# Editing a minibinder against a histidine kinase sensor

The target was a transcriptional regulator, histidine kinase sensor, from Alkalidesulfovibrio alkalitolerans, possibly a single domain of it.

Target sequence: MDMLRERFGADLLRLEKLLHERYGMNAAAFDANGARVTTFVNWGNSLCPVIKDNPASASAICAVANGHFMRQARETGLPVSGECDAGLCKFCVPVKVNGDFLGVVGGCGRLPASGEVDTLCIASANGLSGEKIGILAQDCRPITDDELAEAVALARDQVSRMTSGAA

Starting binder sequence: GKKYTKEEFLEELEKELEGIGIEIFRTDKGIVHIKKGDITVDLILDNYGTYFIYDLKNDAVFTFDTFEDMFKFLEENYPEVLEQ

All structures and outcomes here came from computational prediction, and binding was never measured.

## Isoleucine 31 to alanine

Binder Ile31, in strand 2, rested against target Ala60. With alanine there, predicted affinity fell sharply. The lone methyl group made no lasting contact, suggesting that this position needed a longer nonpolar side chain to reach the target helix.

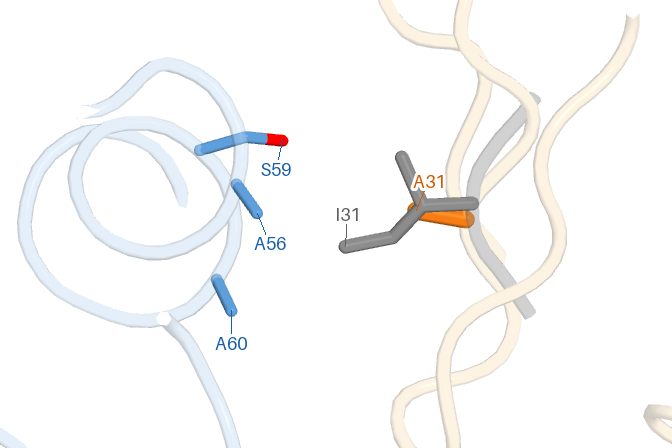
Isoleucine 31 to alanine near target Ala56, Ser59 and Ala60, with the old side chain gray, the new one orange and target residues blue. In every panel, a dashed line is a polar contact in that particular model; the description keeps to bonds found in a majority of the models.

## Leucine 56 to alanine, threonine 63 to serine, valine 81 to leucine

Binder loop residue Leu56 touched target Pro55, strand 5's Thr63 met target Gly67, and Val81 had no steady contact. The variant was expected to be a much weaker binder. Ala56 lost the proline, Ser63 leaned against target Arg71 instead, and Leu81 stayed uninvolved. Reduced nonpolar coverage probably hurt, though no edit was isolated.

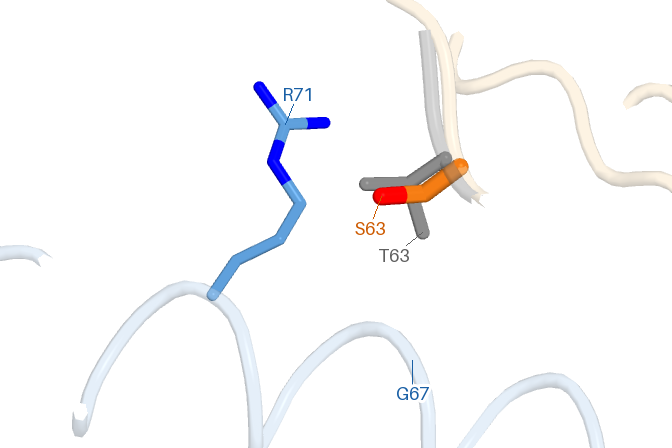
Threonine 63 to serine beside target Gly67 and Arg71.

## Valine 61 to glutamate

In binder strand 5, Val61 formed a backbone-to-backbone hydrogen bond with target Gly34 while its side chain met target Ala63. Glutamate was predicted to diminish binding greatly, and the binder could not be placed reliably. Burying a charge against a nonpolar surface was a plausible cost.

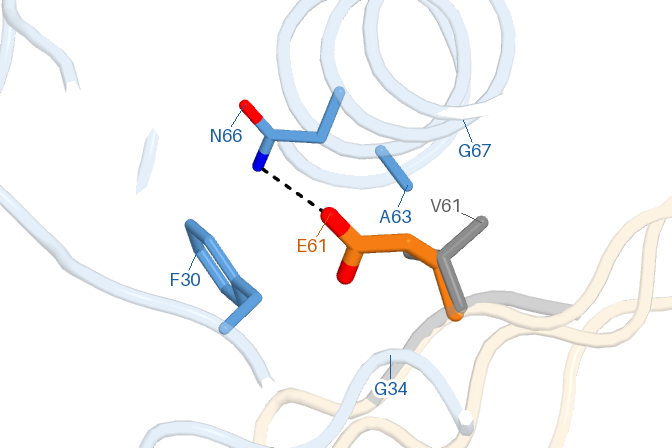
Valine 61 to glutamate among target Phe30, Gly34, Ala63, Asn66 and Gly67.

## Isoleucine 31 to asparagine, alanine 60 to valine, aspartate 65 to tyrosine

Binder Ile31 contacted target Ala60, the binder's own Ala60 touched target Ala35, and loop residue Asp65 formed a salt bridge with target Arg71. Predicted affinity fell steeply.

Asn31 only grazed the helix. Val60 added contact with target Gly34, and Tyr65 lay against target Arg71 and hydrogen-bonded to target Glu75. These gains apparently could not offset the losses, which included the salt bridge and binder Asp46's hydrogen bond to target His68.

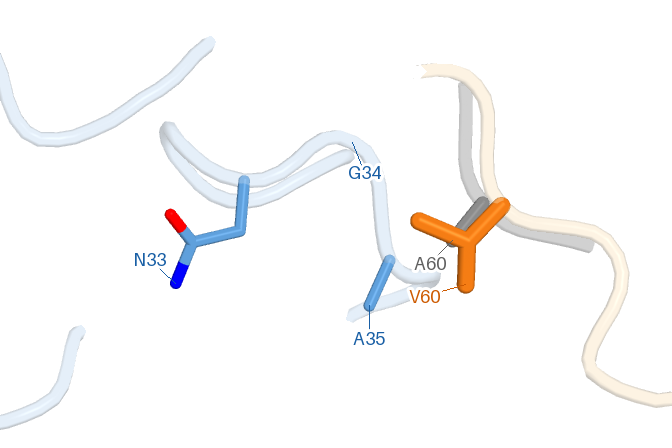
Alanine 60 to valine beside target Asn33, Gly34 and Ala35.

## Aspartate 42 to serine

Binder Asp42, in strand 3, pressed against target Ser59 and hydrogen-bonded to it. Serine was predicted to strengthen binding, and this variant became the parent sequence.

The hydrogen bond survived, while binder Phe25, Arg26 and Ile31 gained contacts with target Pro55, Ala56 and Ser59, respectively. A small, neutral side chain probably let the sheet settle closer without the cost of stripping water from a carboxylate.

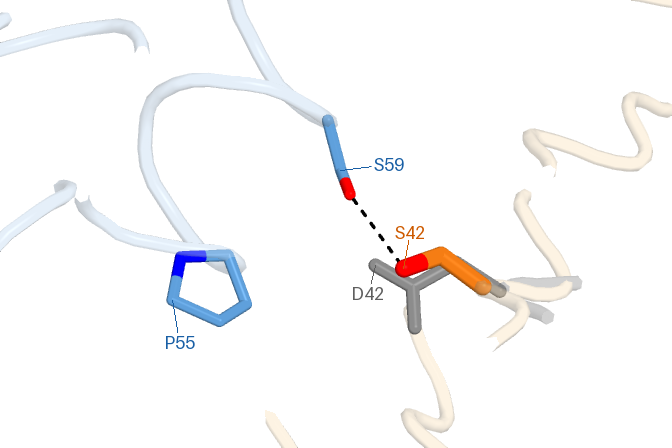
Aspartate 42 to serine near target Pro55 and Ser59.

## Aspartate 46 to valine, tyrosine 54 to lysine, phenylalanine 64 to leucine

Binder Asp46, in strand 3, hydrogen-bonded to target His68. Strand 4's Tyr54 covered target Ala58, Ser59 and Ala63, and Phe64 brushed target Arg71. Together the edits were predicted to weaken binding severely, leaving no dependable binding arrangement. Losing either the hydrogen bond or the broad aromatic surface could have contributed.

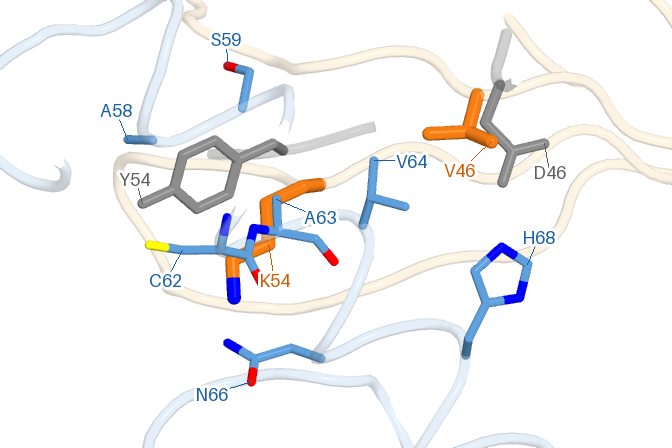
Tyrosine 54 to lysine and aspartate 46 to valine, overlaid on the parent's pose, near target Ala58, Ser59, Ala63, Val64 and His68.

## Aspartate 46 to methionine

Here binder Asp46, the partner of target His68, changed alone. Predicted affinity dropped heavily, and the complex was uncertain. Methionine, like valine, could not reproduce a carboxylate's hydrogen bond, so that polar pairing was likely important.

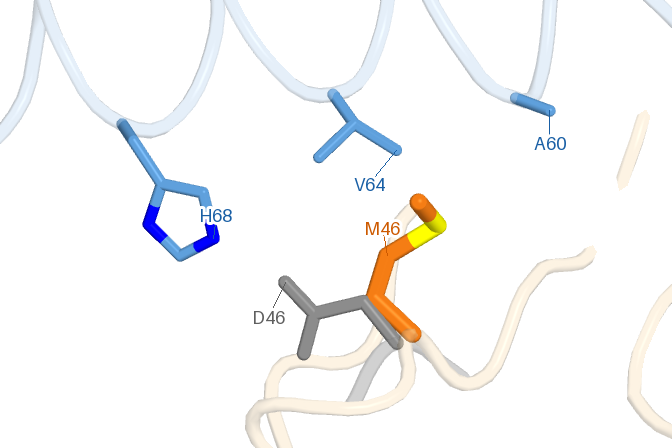
Aspartate 46 to methionine, overlaid on the parent's pose, near target Ala60, Val64 and His68.

## Isoleucine 31 to valine, asparagine 58 to alanine, aspartate 65 to serine

Binder Ile31 lay against target Ser59 and Ala60, loop residue Asn58 skimmed target Arg36, and Asp65 paired with target Arg71. A far weaker binder was predicted.

Val31 hardly reached its partners, Ala58 remained marginal, and Ser65 kept only a hydrogen bond to the arginine. Binder Phe25 and Arg26 also lost their contacts. Shorter reach and the missing charge pair were both plausible causes.

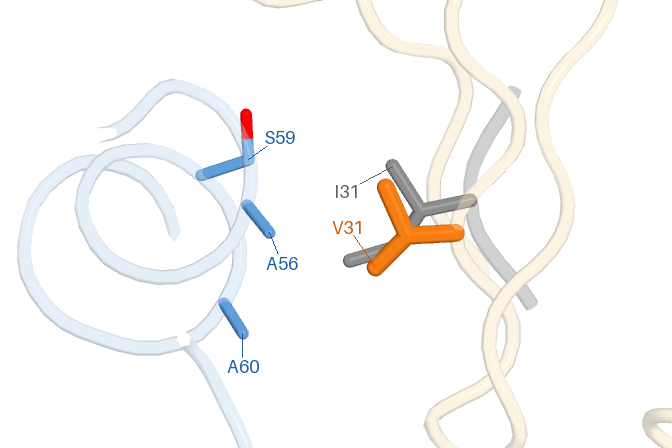
Isoleucine 31 to valine near target Ala56, Ser59 and Ala60.

## Arginine 26 to asparagine, histidine 33 to glutamate, serine 42 to isoleucine

In the binder's first three strands, Arg26 touched target Ala56, His33 met target Pro55, and Ser42 hydrogen-bonded to target Ser59. The combination was predicted to diminish binding.

Asn26 disengaged, Glu33 scarcely met the proline, and Ile42 traded the hydrogen bond for packing against target Pro55 and Ser59. Binder Thr63 also lost a hydrogen bond to target Arg71. The added nonpolar contact seemingly did not repay these losses.

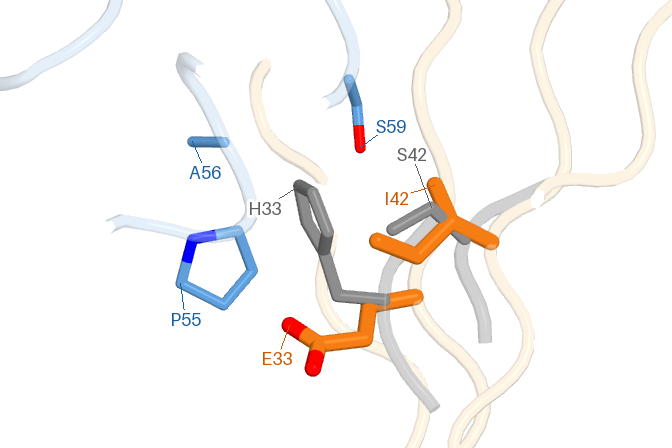
Serine 42 to isoleucine and histidine 33 to glutamate near target Pro55, Ala56 and Ser59.

## Glycine 1 to serine, aspartate 28 to leucine, valine 32 to leucine

Binder Asp28, in strand 1, lightly touched target Ala56, while Gly1 and Val32 made no persistent contact. Predicted affinity rose, and all three edits entered the parent sequence.

Leu28 nestled against target Ala56 and Ala125, whereas Ser1 and Leu32 still lacked partners. Binder Thr27 and Ile39 took over the contacts of Arg26 and Phe25. Replacing a charge with a hydrophobic group beside two alanines was the likeliest benefit, although that edit was never tested alone.

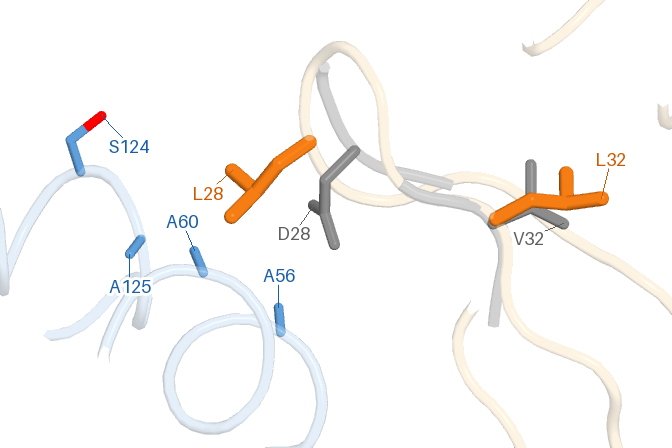
Aspartate 28 to leucine and valine 32 to leucine, with target Ala56, Ala60, Ser124 and Ala125.

## Histidine 33 to glutamine

Binder His33, in strand 2, sat against target Pro55. Glutamine was expected to make a weaker binder. It kept that contact and added a hydrogen bond to the proline's backbone, but binder Thr27, Ile39 and Asp59 lost packing contacts. The flat histidine ring may have supported the surrounding fit better than a flexible amide.

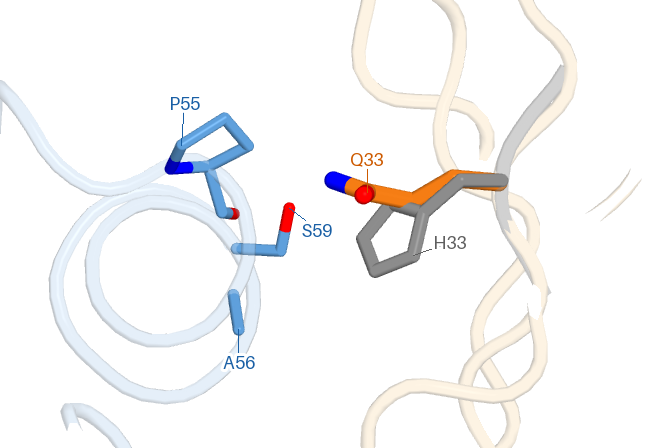
Histidine 33 to glutamine near target Pro55, Ala56 and Ser59.

## Serine 42 to arginine, phenylalanine 52 to asparagine, aspartate 65 to threonine

Binder Ser42 bonded to target Ser59, strand 4's Phe52 covered target Val64 and His68, and Asp65 paired with target Arg71. Predicted affinity plunged, and no trustworthy complex emerged. Crowding at position 42, loss of the aromatic ring and removal of the salt bridge could each have mattered.

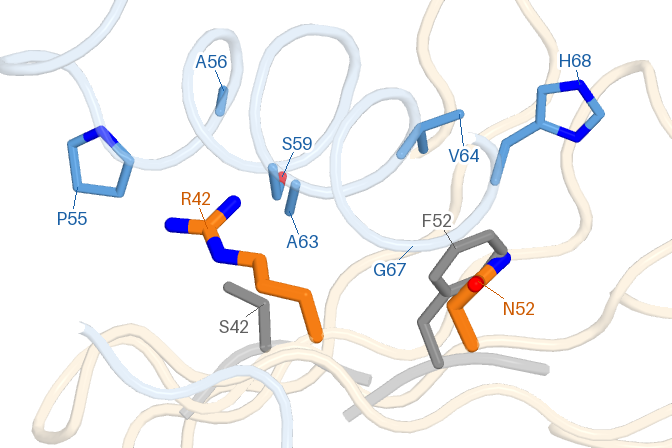
Serine 42 to arginine and phenylalanine 52 to asparagine near target Pro55, Ser59, Val64 and His68.

## Tyrosine 48 to leucine, tyrosine 54 to tryptophan, valine 61 to isoleucine

Binder loop residue Tyr48 grazed target His68. Tyr54 spanned target Ala58, Ser59 and Ala63, and Val61 met target Gly34 and Ala63. These edits were predicted to weaken binding drastically, with the binder's placement unresolved. Enlarging two residues that shared target Ala63 may have overfilled that space.

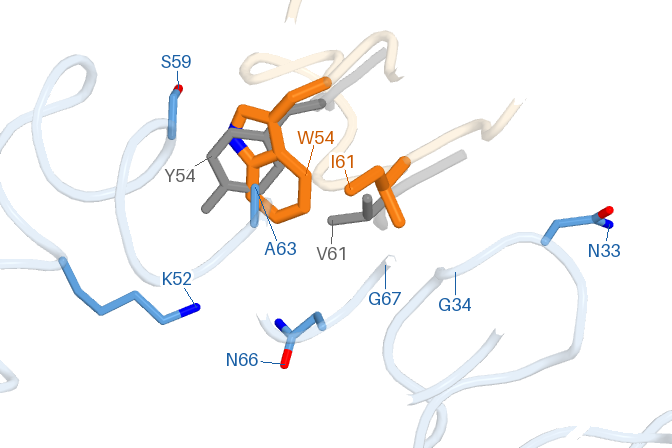
Tyrosine 54 to tryptophan and valine 61 to isoleucine near target Gly34, Lys52, Ser59 and Ala63.

## Leucine 28 to tyrosine, histidine 33 to valine, valine 61 to methionine

Binder Leu28 touched target Ala56 and Ala125, His33 met target Pro55, and Val61 adjoined target Gly34 and Ala63. The variant was expected to bind much more weakly.

Tyr28 shifted to target Ala60, Ser124 and Ala125, while Val33 retained the proline. Met61 kept its backbone bond and reached target Phe30, Asn66 and Gly67, but binder Ile39, Thr50 and Thr63 lost contacts. The larger side chains perhaps gained local contacts by displacing the rest of the sheet.

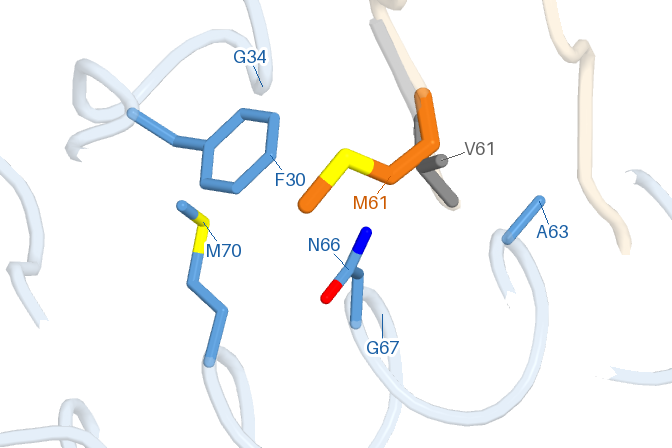
Valine 61 to methionine among target Phe30, Gly34, Ala63, Asn66, Gly67 and Met70.

## Isoleucine 31 to threonine, phenylalanine 62 to tyrosine, threonine 63 to alanine

Binder Ile31 contacted target Ser59 and Ala60. In strand 5, Phe62 touched target Asn33, and Thr63 met target Gly67 and hydrogen-bonded to target Arg71. Predicted affinity fell by a wide margin.

Tyr62 kept its contact, but Thr31 only brushed the serine, and Ala63 touched the arginine without a hydrogen bond. Binder Leu28 and Ile39 also disengaged. This again suggested a need for isoleucine's nonpolar reach, though the lost hydroxyl at position 63 may have contributed.

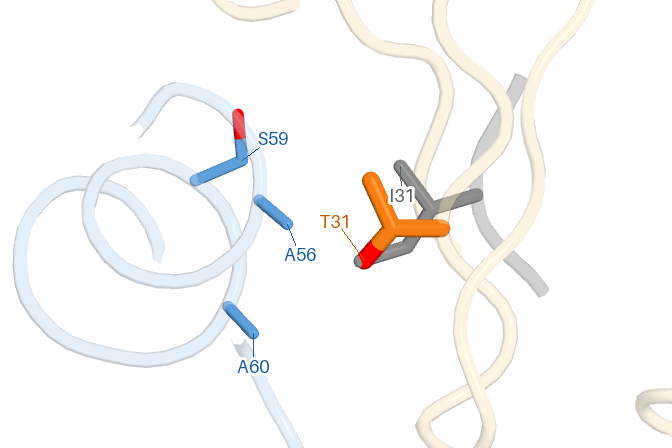
Isoleucine 31 to threonine near target Ala56, Ser59 and Ala60.

## Tyrosine 48 to lysine

Binder Tyr48 made only glancing contact with target His68. With lysine, predicted affinity was essentially unchanged, and the parent sequence was retained. Lys48 lay against the histidine and binder Asp46 gained contact with target Val64, but these additions apparently mattered little.

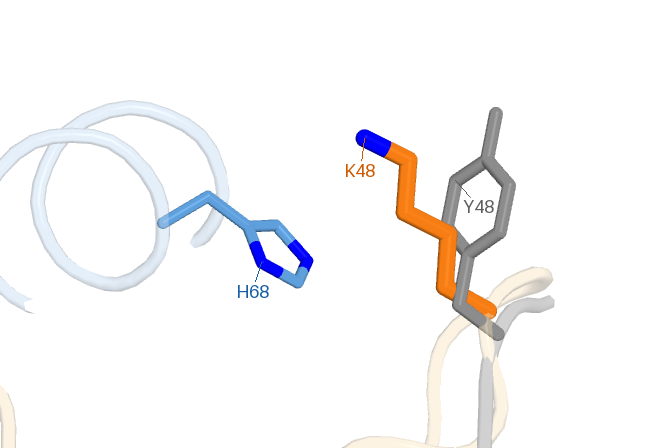
Tyrosine 48 to lysine beside target His68.

## The resulting design

The best design combined glycine 1 to serine, aspartate 28 to leucine, valine 32 to leucine and aspartate 42 to serine. It was predicted to bind far more strongly than the start, with a confidently modelled interface.

Final binder sequence: SKKYTKEEFLEELEKELEGIGIEIFRTLKGILHIKKGDITVSLILDNYGTYFIYDLKNDAVFTFDTFEDMFKFLEENYPEVLEQ

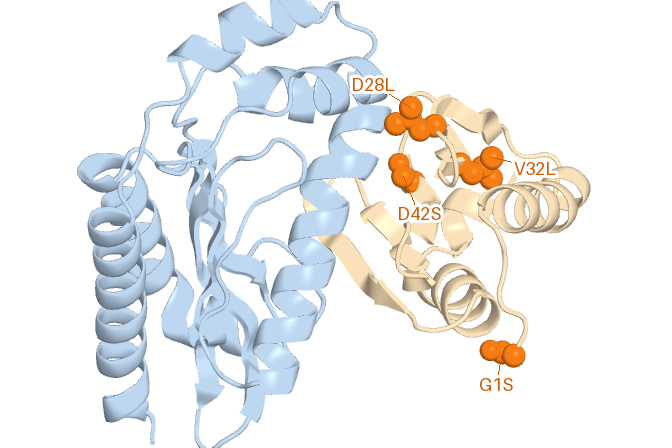
The whole final complex, with the target pale blue, the binder pale orange and side chains differing from the start as orange spheres.

## What this target wants from a binder

The predictions favored a binder sheet fitted closely against the target's small helical side chains. Single edits supported a long nonpolar isoleucine at binder position 31, a small neutral serine at 42, histidine at 33, and an aspartate at 46 to pair with target His68. They also favored valine over glutamate at 61, where the backbone bonded to target Gly34.

Evidence from combined edits was less certain. It favored binder Leu28 against target Ala56 and Ala125, aromatic Phe52 and Tyr54 over the helix, Leu56 against target Pro55, and Thr63 and Asp65 engaging target Arg71. Binder Asp59 formed salt bridges with target Arg36 and Lys52 but was never varied, while position 48 tolerated lysine.

The predictions argued against shortening binder position 31, making 46 nonpolar, placing charge against the alanine-rich surface, and probably adding bulk at 42, 54 or 61. New contacts often failed to raise predicted affinity when existing ones were lost.